An antibody Fv against the thioesterase YigI

An aspartate on a short acidic loop sat at the centre of this site on YigI, a medium/long-chain acyl-CoA thioesterase from Methylobacterium. All structures and binding outcomes described here were computed, not measured.

The target sequence was: MTASFDPAEAGWQTVALSEFMDLIGPVWQRHTDESTHYGLLVAEKHRNRNGVAHGGVMATLLDMALGRTSSEAQGGRKQATINLDVQFLAPVQVGEFLVAECRVVRATRSIMFMHGTLRVGERVCAVAQGTWKILGA

The starting Fv was: VH: QVQLVQSGAEVKKPGSSVKVSCKASGYTFTEGPISWVRQAPGQGLEWMGRILVENGLTNYAQKFQGRVTITADKSTSTAYMELSSLRSEDTAVYYCARRERETKTKPAKDYWGQGTTVTVSS VL: QSVLTQPPSASGTPGQRVTISCSGSSSKNIGGVVNWYQQLPGTAPKLLIYDDNKRARGVPDRFSGSKSGTSASLAISGLQSEDEADYYCAAPDSKYETHVFGGGIKLTVL

Modelled complex:
Amino acid sequence: MTASFDPAEAGWQTVALSEFMDLIGPVWQRHTDESTHYGLLVAEKHRNRNGVAHGGVMATLLDMALGRTSSEAQGGRKQATINLDVQFLAPVQVGEFLVAECRVVRATRSIMFMHGTLRVGERVCAVAQGTWKILGA
Amino acid sequence: QVQLVQSGAEVKKPGSSVKVSCKASGYTFTEGPISWVRQAPGQGLEWMGRILVENGLTNYAQKFQGRVTITADKSTSTAYMELSSLRSEDTAVYYCARRERETKTKPAKDYWGQGTTVTVSS
Amino acid sequence: QSVLTQPPSASGTPGQRVTISCSGSSSKNIGGVVNWYQQLPGTAPKLLIYDDNKRARGVPDRFSGSKSGTSASLAISGLQSEDEADYYCAAPDSKYETHVFGGGIKLTVL
């Protein structure tokens, strides 16, 4: 029997997001000393026709995680995605726990430059960069 | 030899400001945040805020929002904490600190400055 | 606004095992990683445990951490006289990447 990963036992909590993200979800979060990490336990509903996590699901998780990281760095100010560039580097299987780690590369008065990765353990599955508009700036 | 060396003790009057420096050496200054923690006499530790040195972004505890400003000067590898509108209850030792992140072979470790005593009295 | 609660003091005798607790009033407050710090009199704090249960560099394995729900514990086995110190838990707050310390606990070695 293969042991299944339990995010709750590993210190993760579910996060309430939007109805769209709840359809993808549940999405997990874990506050570390440096940032909030976001996680998704890949399930059957996330599969593409090749049997692995859909690239769109991975991009959706990145967009949400980068956007929330950008907002937190700006004191909770609302953000809008300007662009998101994703390189898909490795497939992700059903049952794997996909973790987004994001950082601010540069902040200006109205634009946030962001970088993020998706990992399963030490395996890097995607990298992303992009820009966010600080709304009201 | 990672080292954080803080500026010397200060005596301040109520209503004034204090700016404490924290000079870093022995590591790449832009790698990771610098945090500020204070401790009033006989009291516990109180987290004040941090700066992400690479990009200048800060987070402050709600108690200090509006009174604290944390900055960093990459050219001198020095972080600063400025606390304004001082009161007697701001009398404390102020520390800067950083964490060296774990690697595959080494656990994490924290480095703390020696502390700066700020006394606020009339 | 998040609070971590610690008892004000604890005591033990050399060789015994002591458990020091830290609890939150909200799942958000302990929903993040818990760190433990030791502070000897007149010195800066020292990191003992990070990420709930990982020992920091140079920390003896008689120090251990655990977390369950909204509560965290630091256990010290084989208690020694030099373990007499103040101990603090710390955790990220759930919002805007702020942090909070518990009130601290003074451990006396009898």

Binder residues carry H: or L: for the heavy or light chain, and target residues have no prefix. Numbering runs sequentially along each chain and follows no antibody scheme.

That aspartate, D33, formed a salt bridge with H:R99 and a hydrogen bond with L:N35, while L:H99 lay against it. Its neighbour E34 paired with H:R101. The light chain held the preceding strand at R30 and H31, and CDR-H2 reached a separate strand running from V104 to A107. Each variant was made from the best design so far, the parent, and compared with it.

The mutation S to L at position L:94 ranked far worse than the starting design. In CDR-L3 the serine had rested against H31, and a branched leucine probably needed more room than that spot offered. The variant could not be placed reliably on the target, so crowding remained an inference.

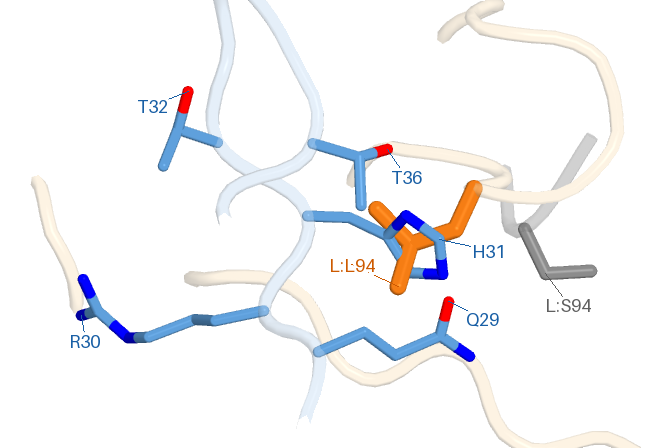
S to L at position L:94, overlaid on the parent's pose near H31, T32 and T36, with the old side chain gray, the new one orange and target residues blue. The close-ups each come from a single predicted structure, whose polar contacts are dashed; the text follows the consensus of the predictions, so the two can differ.

Combining K to N at position L:28 with D to Q at position L:52 was expected to give a much weaker binder. L:K28 had made no lasting contact, whereas L:D52 in CDR-L2 had formed a salt bridge with R30. Glutamine can hydrogen-bond to arginine but cannot balance its charge. That was a plausible cost, although no dependable pose emerged and the two effects could not be separated.

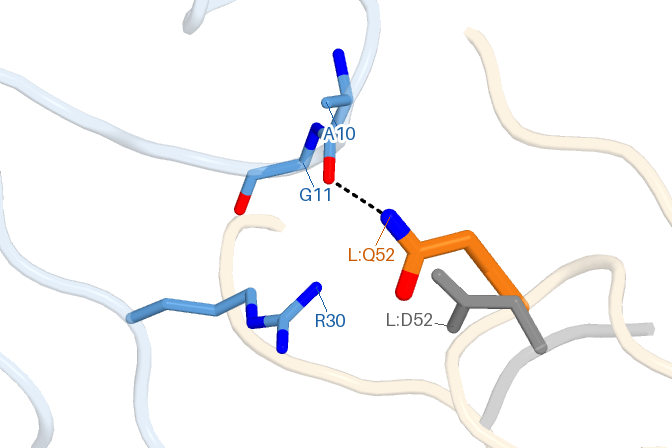
D to Q at position L:52, shown with A10, G11 and R30.

A variant with N to I at position H:55 and G to Y at position L:31 ranked worse. The asparagine had hydrogen-bonded to the backbone of V104, and the glycine had grazed G11, Q13 and H31. Isoleucine's side chain cannot make that bond, and tyrosine adds bulk where CDR-L1 approached the target. With the new binding mode uncertain, either could have been responsible.

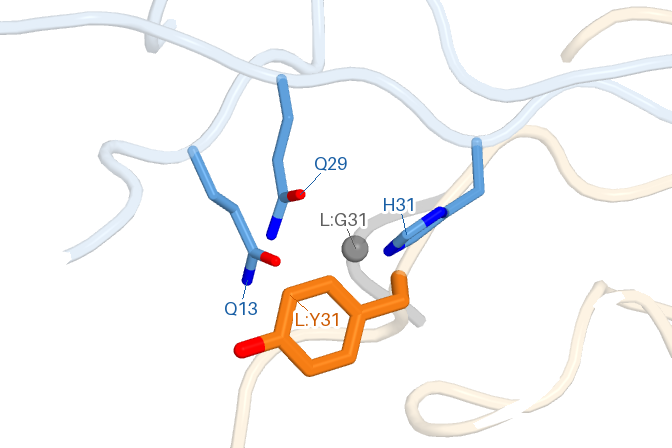
G to Y at position L:31, superimposed on the parent's pose beside Q13, Q29 and H31.

When G to Y at position L:31 came instead with V to Q at position L:33, the variant ranked far worse. L:V33 had leaned on T32 and shared a main-chain hydrogen bond with H31. Such pairing requires the backbones to lie close, which larger side chains may have prevented, though the model settled on no clear arrangement.

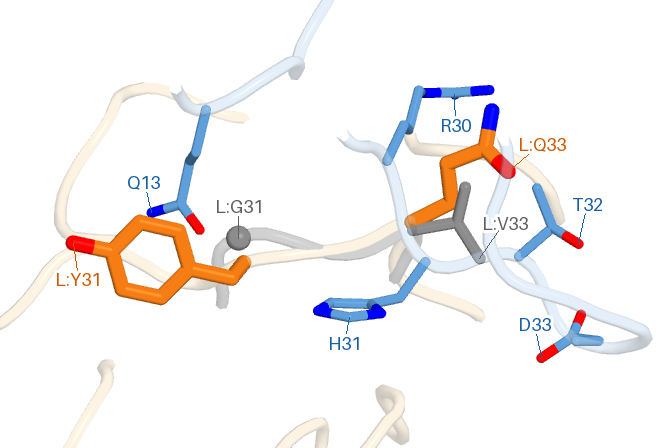
V to Q at position L:33 and G to Y at position L:31, laid onto the parent's pose near Q13, H31 and T32.

With N to F at position H:55 alone, the Fv was expected to be a much stronger binder. Where asparagine had bonded to the V104 backbone, the phenyl ring lay along V104, V105, R106 and A107. Elsewhere, H:L57 moved from V104 to A73, the L:N29 backbone gained a hydrogen bond to Q13, and H:R50 lost its bonds to the backbone of D33 and E34. Covering the strand with a broad nonpolar face apparently outweighed the polar losses. This variant became the parent.

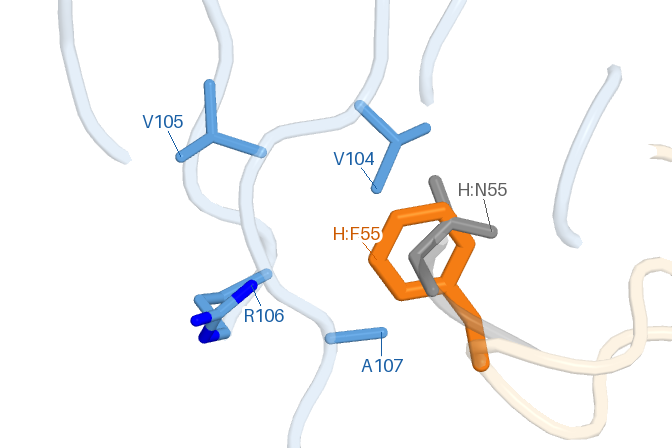
N to F at position H:55, shown with V104, V105, R106 and A107.

On that background, L to Y at position H:57 plus E to Y at position L:97 ranked far worse. The leucine had nestled against A73 and A107, while the glutamate had pressed against the similarly charged E72. Any relief from removing that charge may have been overwhelmed by the bulk of one or both rings, but no trustworthy pose was available to show it.

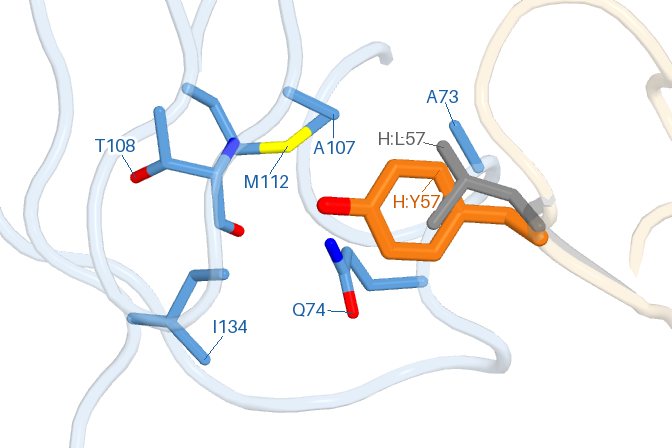
L to Y at position H:57, overlaid on the parent's pose among A73, A107 and M112.

Pairing D to W at position L:52 with S to L at position L:94 was expected to make a far weaker binder. It removed an acidic partner of R30 and repeated the leucine beside H31 that had already fared badly alone. The complex was poorly defined, leaving the tryptophan's own share unknown.

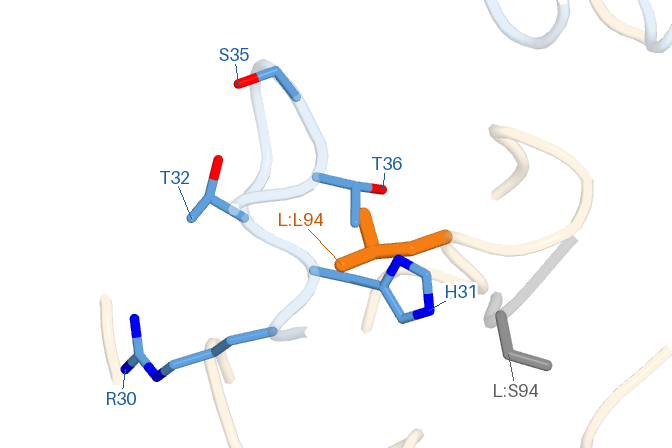
S to L at position L:94, placed on the parent's pose near R30, H31 and T32.

The variant carrying L to R at position H:57 and D to N at position L:51 also ranked far worse. In the parent, H:L57 had touched two alanines and L:D51 had formed its own salt bridge with R30. A long cation suits that nonpolar patch poorly, and asparagine gives up the charge pairing. Both explanations were reasonable, but neither could be checked without a reliable pose.

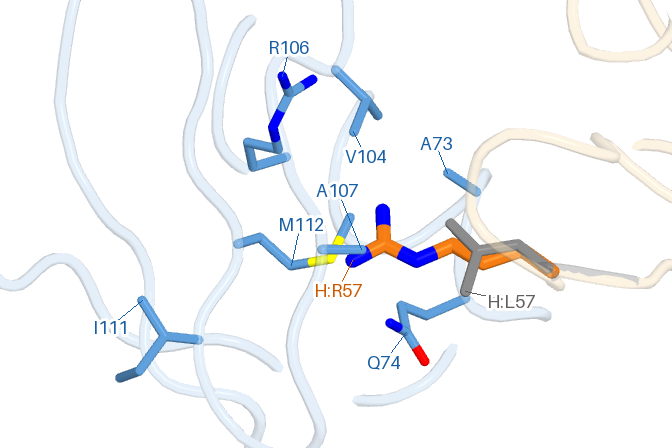
L to R at position H:57, superimposed on the parent's pose with A73, R106, A107 and M112.

Together, R to Q at position H:99, N to I at position L:35 and S to Y at position L:94 ranked far worse than the parent. The first two removed the side chains that had salt-bridged and hydrogen-bonded to D33, and the third put a large ring by H31. No convincing complex resulted, perhaps because an enclosed carboxylate is costly without polar partners.

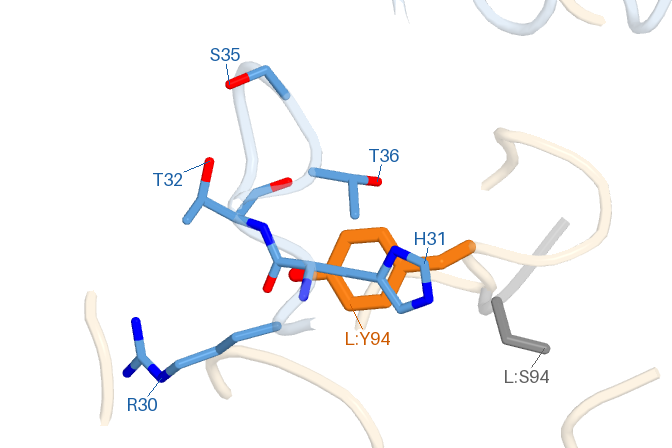
S to Y at position L:94, laid onto the parent's pose beside H31, T32 and T36.

The single mutation G to R at position L:32 was expected to yield a much weaker binder. The glycine had only brushed H31, and the arginine variant had no well-defined placement. Since little direct contact was at stake, CDR-L1 probably needed either glycine's small size or its backbone freedom.

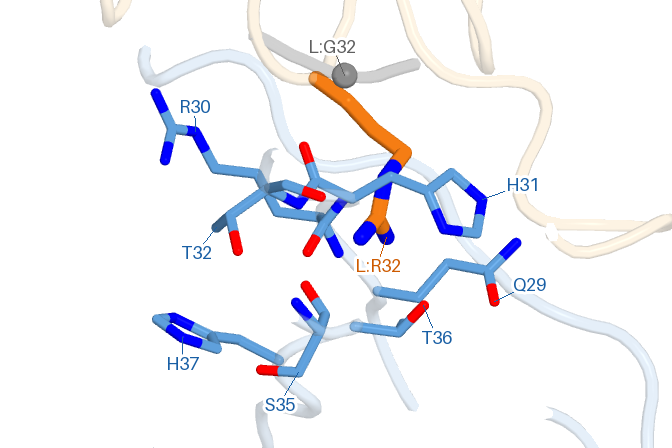
G to R at position L:32, overlaid on the parent's pose near R30, H31 and T32.

Introducing I to Y at position L:30, G to Y at position L:32 and N to Y at position L:35 gave a far worse ranking. L:I30 had skimmed G11 and Q13, L:G32 had skimmed H31, and L:N35 had bonded to D33. The new contacts were uncertain, but three rings could have overfilled the loop while sacrificing that hydrogen bond.

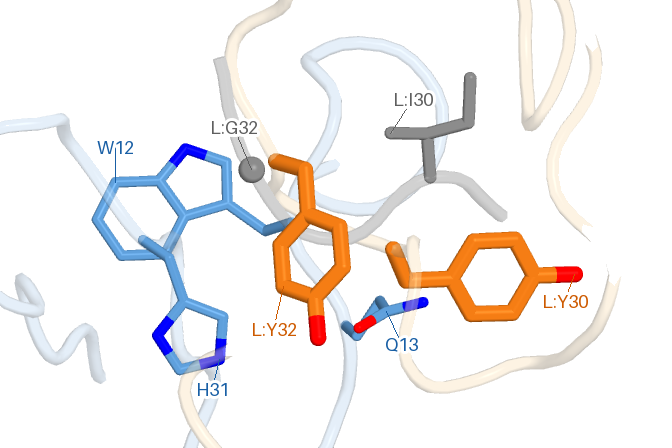
I to Y at position L:30 and G to Y at position L:32, set on the parent's pose with W12, Q13 and H31.

With K to S at position H:106 and K to N at position L:28, the variant ranked far worse. Neither lysine had touched the target consistently, and the variant could not be positioned with confidence. The contacts did not explain this result.

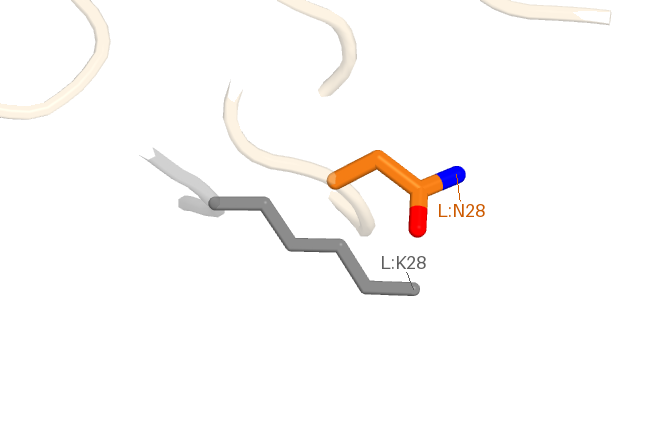
K to N at position L:28, laid onto the parent's pose, with no target residue near enough to draw.

The combination of R to K at position H:101 and E to G at position L:97 ranked better. The lysine only grazed E34, losing the arginine's salt bridge, while the glycine took a negative charge away from E72. L:S94 gained a hydrogen bond to H31, although L:G31 lost its main-chain bond there, and H:L57 and L:Y96 eased away from A73 and G76, respectively. Reduced repulsion seemed the likeliest benefit, but neither mutation was tested alone. Both were carried forward.

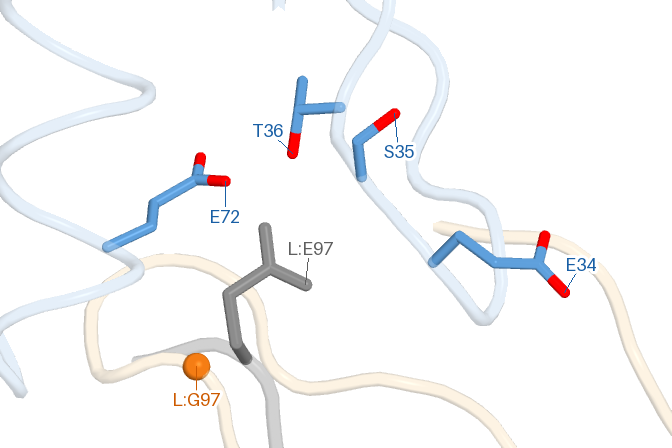
E to G at position L:97, shown with E34, T36 and E72.

Adding K to N at position L:95, Y to G at position L:96 and H to K at position L:99 was expected to produce a stronger binder than that new parent. Histidine had merely rested on D33, whereas lysine formed a salt bridge with it. The other two positions made only light contact before and after, shifting from around G76 towards H31. H:L57 returned to A73 and L:N29 bonded to the backbone of A8 and W12, while the L:S94 side chain released H31. The new charge pair offered a natural explanation, though a reshaped CDR-L3 may also have contributed. All three mutations were kept.

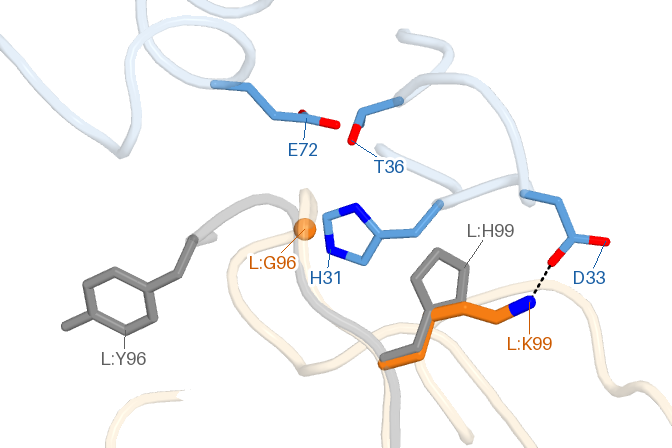
Y to G at position L:96 and H to K at position L:99, with the parent laid onto the new pose near H31, D33, T36 and E72.

This variant was the best overall and ranked far better than the start. It carried H:F55, H:K101, L:N95, L:G96, L:G97 and L:K99. In its confidently predicted interface, H:K101 did form a salt bridge with E34, and the backbones of L:G31 and L:S94 hydrogen-bonded to H31.

Its sequence was: VH: QVQLVQSGAEVKKPGSSVKVSCKASGYTFTEGPISWVRQAPGQGLEWMGRILVEFGLTNYAQKFQGRVTITADKSTSTAYMELSSLRSEDTAVYYCARREKETKTKPAKDYWGQGTTVTVSS VL: QSVLTQPPSASGTPGQRVTISCSGSSSKNIGGVVNWYQQLPGTAPKLLIYDDNKRARGVPDRFSGSKSGTSASLAISGLQSEDEADYYCAAPDSNGGTKVFGGGIKLTVL

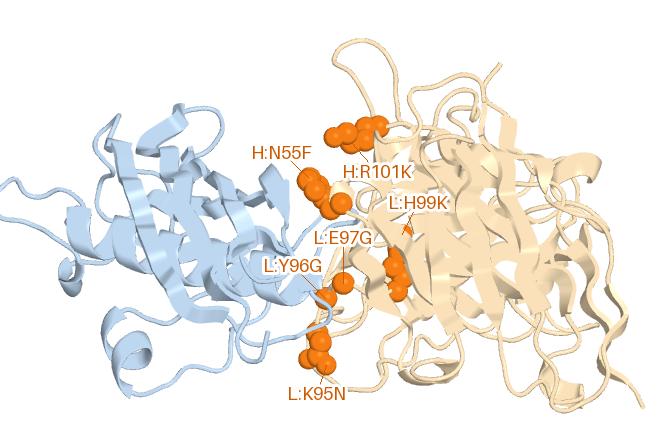
The whole final complex, with the target pale blue, the binder pale orange and side chains that differ from the start as orange spheres.

Overall, the predictions favored a binder that matched the site's charges: H:R99 and L:K99 around D33, supported by polar L:N35, a basic residue at H:101 for E34, and acidic CDR-L2 side chains for R30. They favored an aromatic ring at H:55 along the V104 strand, the only gain traced to a single mutation, with leucine beside it at H:57. Small residues suited L:31, L:32 and L:94, around the main-chain pairing of L:V33 with H31, and the best designs had glycine at L:97, facing E72. The predictions argued against bulk beside H31 and, less directly because those mutations came in groups, against an acid near E72, a large or charged residue at H:57, and stripping D33 or R30 of their partners.